Engineer: The target is a DNA-binding NtrC family response regulator from Hyphomicrobiales.

Target sequence: MAPFRVLILEDDAILALDLATIVCCWTDADVTSCRSVAQARRALSGGFDFALLDVDVQDGKSYEFARSLKDRSLPFAFVSGSDADDAPDELRDAAFISKPYDQRAIERLVAANAGARRHP

Starting nanobody, numbered sequentially: QVQLQESGGGLVQAGGSLRLSCAASGSIFNILTMGWYRQAPGKQRELVAAITSDGSTNYANSVKGRFTISRDNAANTVYLQMNSLKPEDTAVYYCNVVLRPDETRFRGYWGQGTQVTVSS

Analyst: All structures and binding outcomes here are computed predictions, not laboratory measurements.

Engineer: The first design changes the binder's Thr33 to Leu, Val98 to Met and Arg107 to Leu. Thr33 has no steady contact, Val98 rests against target Cys24, and Arg107 forms a salt bridge with target Asp30. How's predicted binding affected?

Analyst: Positively, making this the running best. Leu33 grazes target Thr21 and Cys25, Met98 reaches Thr21 as well as Cys24, and Leu107 lies against Asp30. Extra nonpolar contact may outweigh the lost salt bridge, though no single mutation can take the credit.

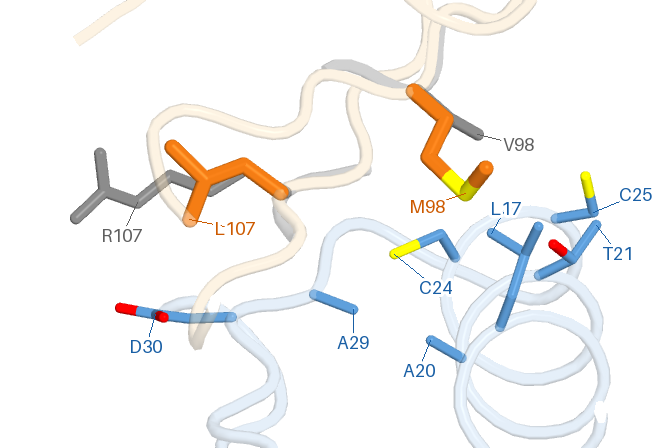
Val98 to Met and Arg107 to Leu near target Thr21, Cys24 and Asp30, with old side chains gray, new ones orange and target residues blue. Dashes in these pictures mark polar contacts in a single prediction; only those that persist from model to model count as bonds in the text.

Engineer: Next, binder Leu33 to Phe and Gly108 to Ala. Leu33 grazes the target's helix, and Gly108 makes a backbone hydrogen bond with target Ala29. True or false: predicted binding is weaker than the running best's.

Analyst: True, so neither is kept. Phe33 still only grazes the helix. Ala108 keeps its backbone bond and touches target Cys24, but binder Asn96 loses its hydrogen bond to that cysteine's backbone. The added methyl may crowd the spot.

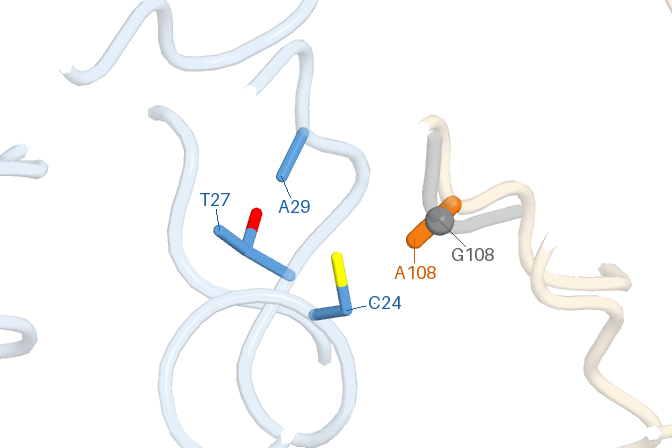
Gly108 to Ala beside target Cys24, Thr27 and Ala29.

Engineer: Take binder Phe106 to Asp, Leu107 to Ala and Tyr109 to Ser. Phe106 contacts target Leu17, Ala20, Val31 and Ser33, with a backbone bond to Val31. Leu107 touches target Asp30, and Tyr109 brushes Asp28. Is predicted complex formation favoured or disfavoured?

Analyst: Strongly disfavoured, and no reliable complex emerges. A carboxylate probably suits that largely nonpolar patch poorly, although the other two truncations could contribute.

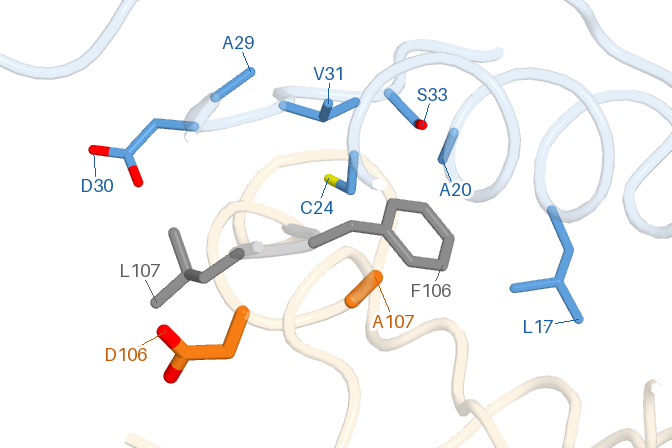
Phe106 to Asp and Leu107 to Ala near target Leu17, Ala20, Asp30 and Val31.

Engineer: How's modelled binding affected by binder Thr104 to Leu and Gly108 to Met? Their backbones bond to target Ser33 and Ala29, respectively.

Analyst: Very negatively, with no trustworthy placement of the nanobody. Both positions pair with a target strand, and a long side chain replacing glycine may obstruct that pairing.

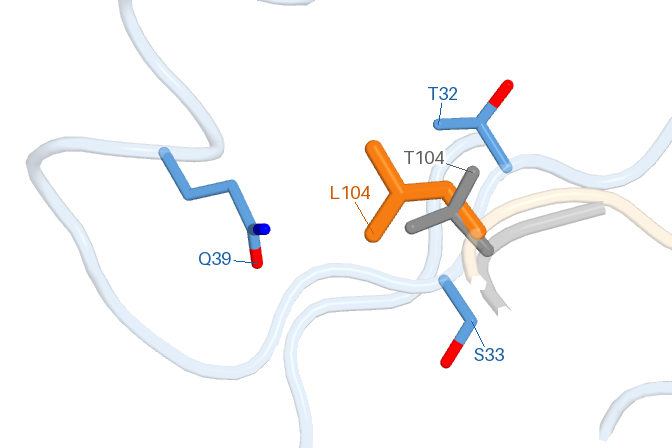
Thr104 to Leu beside target Thr32, Ser33 and Gln39.

Engineer: Now binder Ser56 to Thr and Thr104 to Asp. Ser56 has no steady contact, while Thr104 has its backbone bond to target Ser33. True or false: the design is expected to bind less tightly than the running best.

Analyst: False; predicted binding is roughly equal, and the running best stands. Thr56 stays off the target. Asp104 keeps the backbone bond and adds a hydrogen bond to target Gln39, while binder Phe106 loses touch with Ser33. Position 104 apparently tolerates another small polar residue.

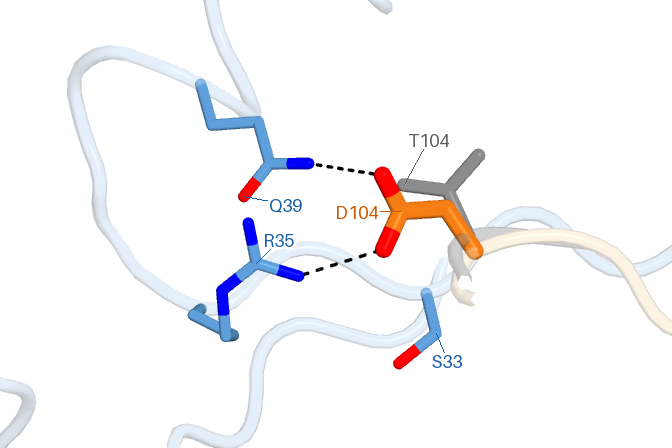
Thr104 to Asp near target Ser33, Arg35 and Gln39.

Engineer: Consider binder Asp102 to Ser and Tyr109 to Leu. Asp102 has no lasting contact, and Tyr109 brushes target Asp28. Do the predictions favour or disfavour complex formation?

Analyst: They favour it, and this becomes the running best. Ser102 and Leu109 add no contacts themselves, but binder Met98 gains target Ala20 and binder Trp110 gains target Trp26. The CDR3 loop may settle better, despite binder Arg45 approaching the like-charged target Arg118.

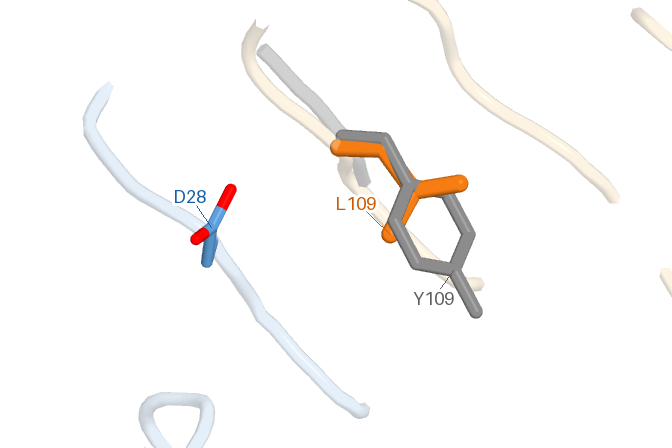
Tyr109 to Leu beside target Asp28.

Engineer: How's computed binding affected by binder Met98 to Val and Phe106 to Trp? Met98 touches target Ala20, Thr21 and Cys24, and Phe106 covers Leu17, Ala20 and Val31.

Analyst: It isn't, really, so the running best stays. Val98 touches only Cys24, while Trp106 keeps the phenylalanine's contacts and adds target Ser33. The patch seems to accept a larger aromatic ring, though the two effects could offset each other.

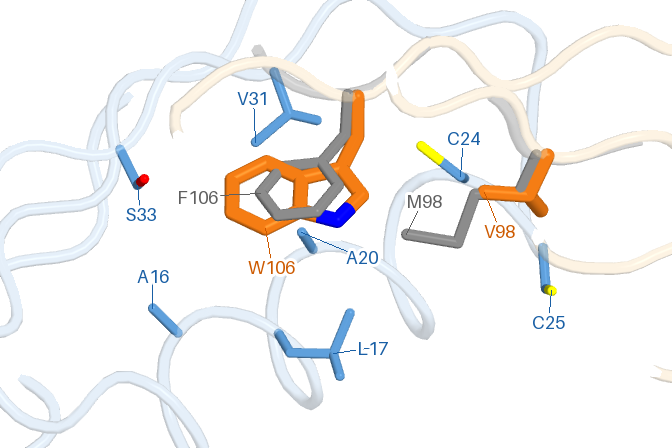
Phe106 to Trp and Met98 to Val near target Leu17, Ala20, Cys24 and Val31.

Engineer: Then binder Leu32 to Pro and Phe106 to Arg. Leu32 skims target Leu17, part of the patch under Phe106. True or false: predicted binding is weaker than the running best's.

Analyst: True, by a wide margin, and the complex has no dependable structure. Charge on the nonpolar patch is again a plausible cause, and proline may also distort CDR1.

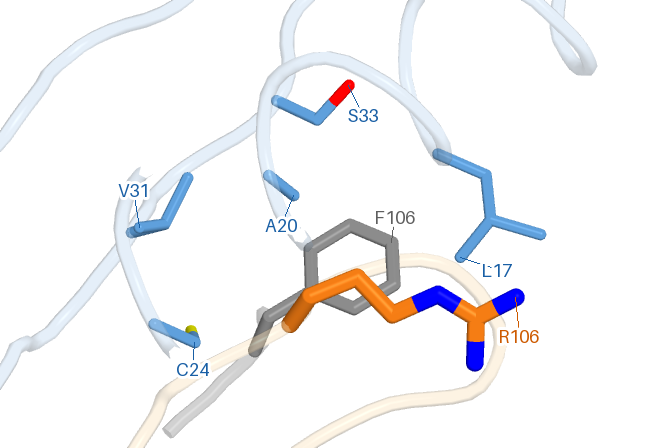
Phe106 to Arg, laid onto the earlier design's pose, near target Leu17, Ala20 and Val31.

Engineer: What about binder Phe106 to Pro and Leu107 to Asp? Phe106 covers that patch and bonds to target Val31's backbone, and Leu107 lies on target Asp30. Is modelled complex formation favoured?

Analyst: It's heavily disfavoured, with no credible binding arrangement. Proline lacks both the aromatic ring and the backbone NH used in strand pairing, and Asp107 would probably repel target Asp30.

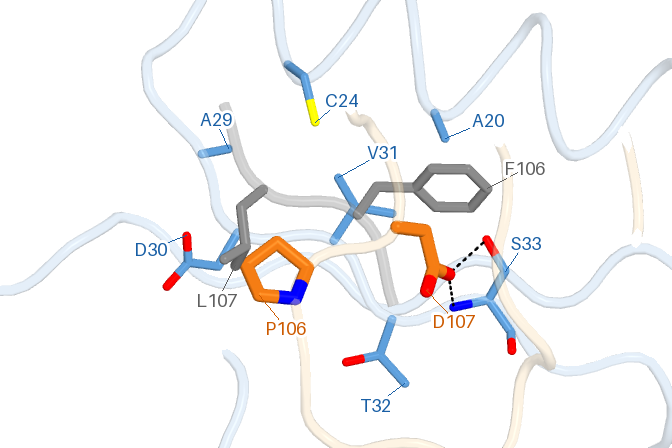
Phe106 to Pro and Leu107 to Asp near target Ala20, Asp30 and Val31.

Engineer: How's predicted binding affected by binder Leu33 to Val and Leu109 to Phe? Leu33 lightly touches target Thr21 and Cys25, and Leu109 target Asp28.

Analyst: Very negatively. Val33 has no steady contact, and Phe109 still only brushes Asp28. Binder Met98 loses target Ala20, and binder Trp110 loses its packing on target Trp26 and Asp28. These peripheral positions may help seat the loop, but the contacts don't fully explain so large a drop.

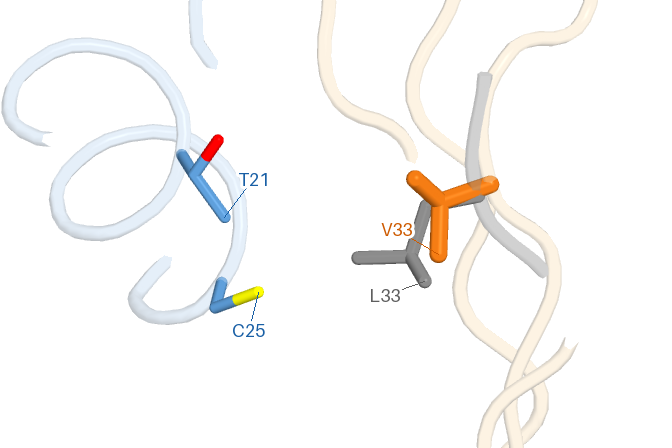
Leu33 to Val near target Thr21 and Cys25.

Engineer: Next are binder Phe106 to Ile and Leu109 to Lys, at the target's nonpolar patch and its Asp28, respectively. True or false: this is expected to bind less tightly than the running best.

Analyst: True, much less tightly. Lys109 gains a salt bridge with Asp28, but Ile106 keeps only target Ala20 and the backbone bond to Val31. Being hydrophobic may not be enough at 106, where a broad ring reaches further.

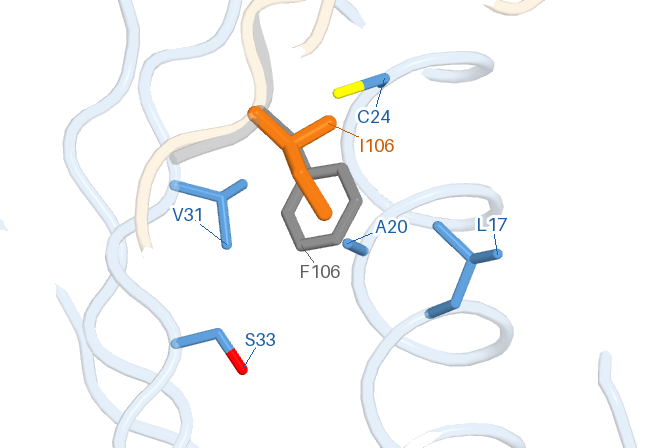
Phe106 to Ile near target Leu17, Ala20 and Val31.

Engineer: Take binder Thr104 to Tyr and Arg105 to Gly. Thr104 pairs with target Ser33, and Arg105 forms a salt bridge with target Asp30. Is predicted complex formation favoured or disfavoured?

Analyst: Sharply disfavoured, leaving the nanobody's position uncertain. Glycine removes the salt bridge and probably loosens the strand, while tyrosine may be too bulky.

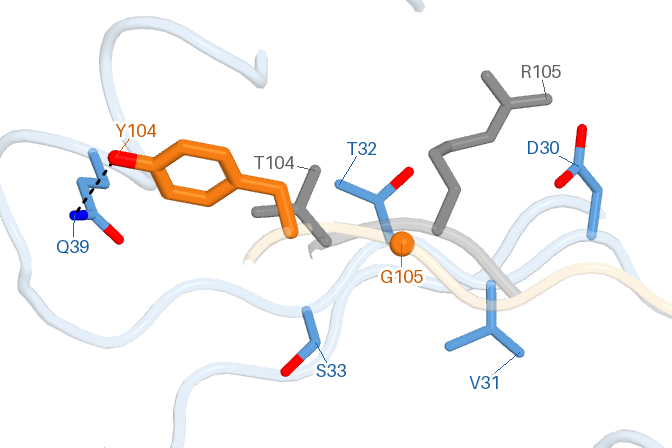
Thr104 to Tyr and Arg105 to Gly near target Asp30, Thr32 and Ser33.

Engineer: How's modelled binding affected by binder Gly108 to Phe and Leu109 to Lys? Gly108 pairs with target Ala29, and Leu109 brushes target Asp28.

Analyst: Very negatively, and no convincing complex forms. Lys109 appears in a defined, though much poorer, complex earlier, so suspicion falls on Phe108. As with Ala and Met, there seems to be too little room.

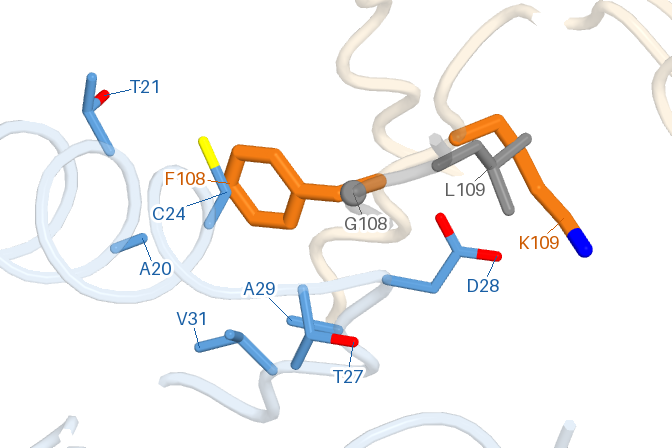
Gly108 to Phe and Leu109 to Lys near target Cys24, Asp28 and Ala29.

Engineer: Now binder Ile28 to Leu, Leu33 to Ile and Leu107 to Arg. Ile28 has no steady contact, Leu33 grazes target Thr21 and Cys25, and Leu107 lies on target Asp30. True or false: predicted binding is weaker than the running best's.

Analyst: True, far weaker. Leu28 stays off the target, and Ile33 grazes only Thr21. Arg107 skims target Cys24 and Ala29 without recovering its original salt bridge. Leucine may fit better at 33, 107 or both.

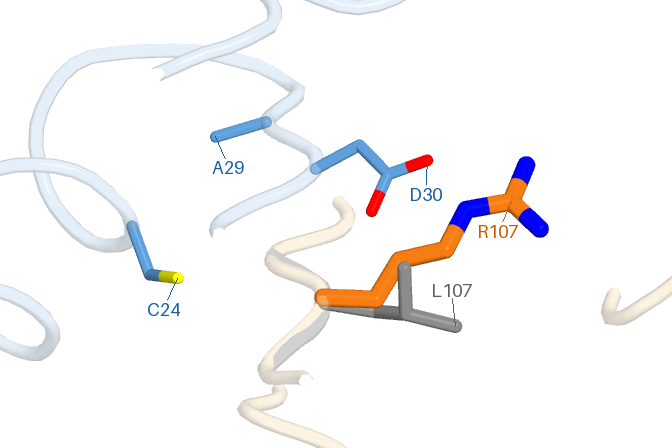
Leu107 to Arg near target Cys24, Ala29 and Asp30.

Engineer: Consider binder Asn96 to Ser and Met98 to Leu. Asn96 hydrogen-bonds to target Cys24's backbone, and Met98 touches target Ala20, Thr21 and Cys24. Is computed complex formation favoured?

Analyst: It's strongly disfavoured. Ser96 makes no steady contact, and Leu98 loses Ala20. Since the smaller Val98 is tolerated alongside Trp106, the missing hydrogen bond looks the likelier cause.

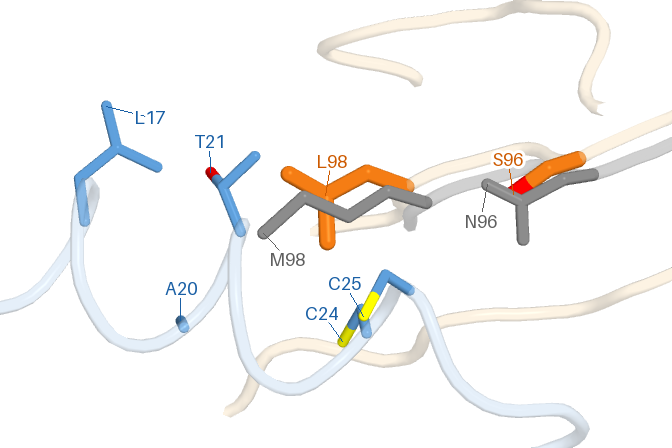
Met98 to Leu and Asn96 to Ser near target Ala20, Thr21 and Cys24.

Engineer: How's predicted binding affected by binder Arg105 to Leu and Leu107 to Phe? Both contact target Asp30, the arginine through a salt bridge.

Analyst: Very negatively, with no reliable docking. Asp30 would face two nonpolar side chains and lose its charged partner, which may explain it.

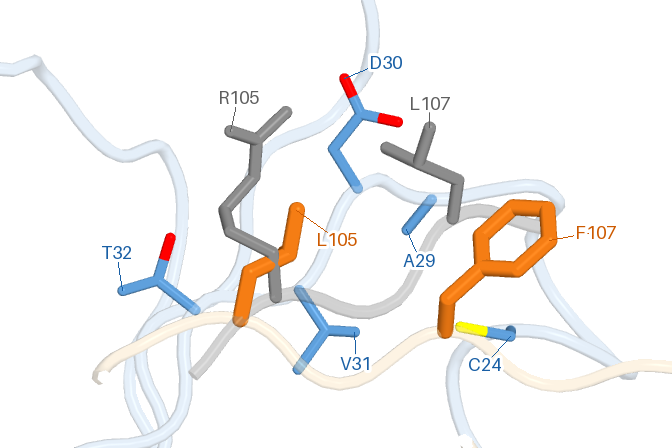
Arg105 to Leu and Leu107 to Phe near target Ala29, Asp30 and Thr32.

Engineer: Then binder Met34 to Glu and Met98 to Val. Met34 has no steady contact, while Met98 touches target Ala20, Thr21 and Cys24. True or false: this is expected to bind less tightly than the running best.

Analyst: False; it's predicted to bind more tightly and becomes the running best. Glu34 stays off the target, and Val98 touches only Cys24. Elsewhere, binder Leu32 settles onto target Leu17, binder Arg45 hydrogen-bonds to target His119, and binder Trp110 to target Cys24's backbone. Those two bonds also appear in the design pairing Val98 with Trp106, so they don't explain the gain alone. Glu34 may act indirectly.

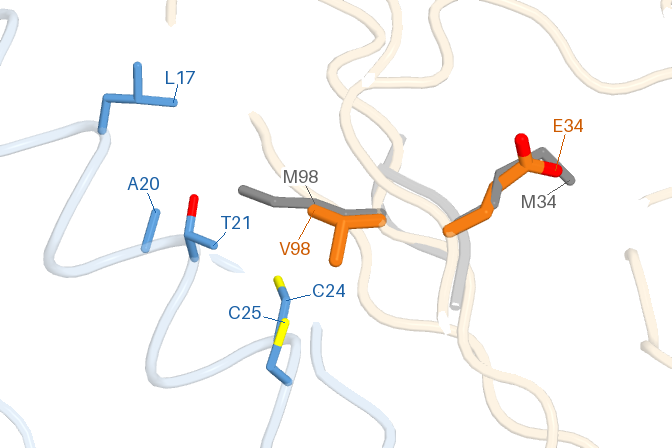
Met98 to Val and Met34 to Glu, with target Leu17, Ala20, Thr21 and Cys24.

Engineer: Which design is best overall?

Analyst: That one, with a confidently modelled interface and far better predicted binding than the start. It carries Thr33 to Leu, Met34 to Glu, Asp102 to Ser, Arg107 to Leu and Tyr109 to Leu.

Final sequence: QVQLQESGGGLVQAGGSLRLSCAASGSIFNILLEGWYRQAPGKQRELVAAITSDGSTNYANSVKGRFTISRDNAANTVYLQMNSLKPEDTAVYYCNVVLRPSETRFLGLWGQGTQVTVSS

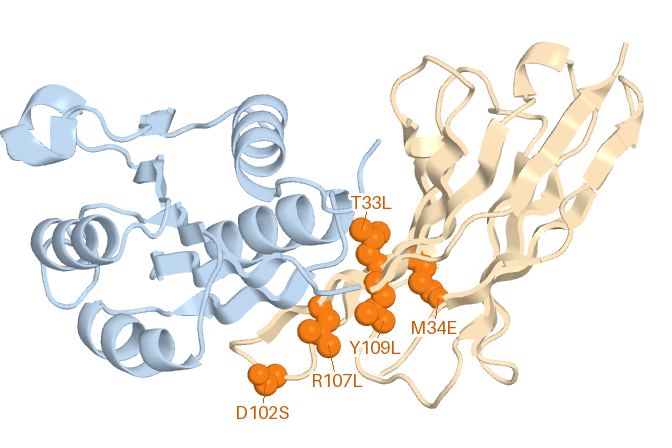
The whole final complex, with the target pale blue, the binder pale orange and side chains that differ from the start as orange spheres.

Engineer: What does this target want from a binder?

Analyst: The predictions favour a CDR3 that pairs with the target's strand, through binder positions 104, 106 and 108 opposite Ser33, Val31 and Ala29. They favour a small polar residue at 104, arginine at 105 for target Asp30, an aromatic ring at 106 over target Leu17, Ala20 and Val31, and glycine at 108.

Binder Asn96 and Trp110 bond to target Cys24's backbone, and Trp110, never varied, also packs along target Cys25 to Asp28. The best designs have leucine at binder positions 33, 107 and 109, and Val or Met at 98.

The predictions argue against charge or proline at 106, bulk at 104 or 108, and losing Asn96 or Arg105. Every design combines mutations, so these single-position preferences remain inferences.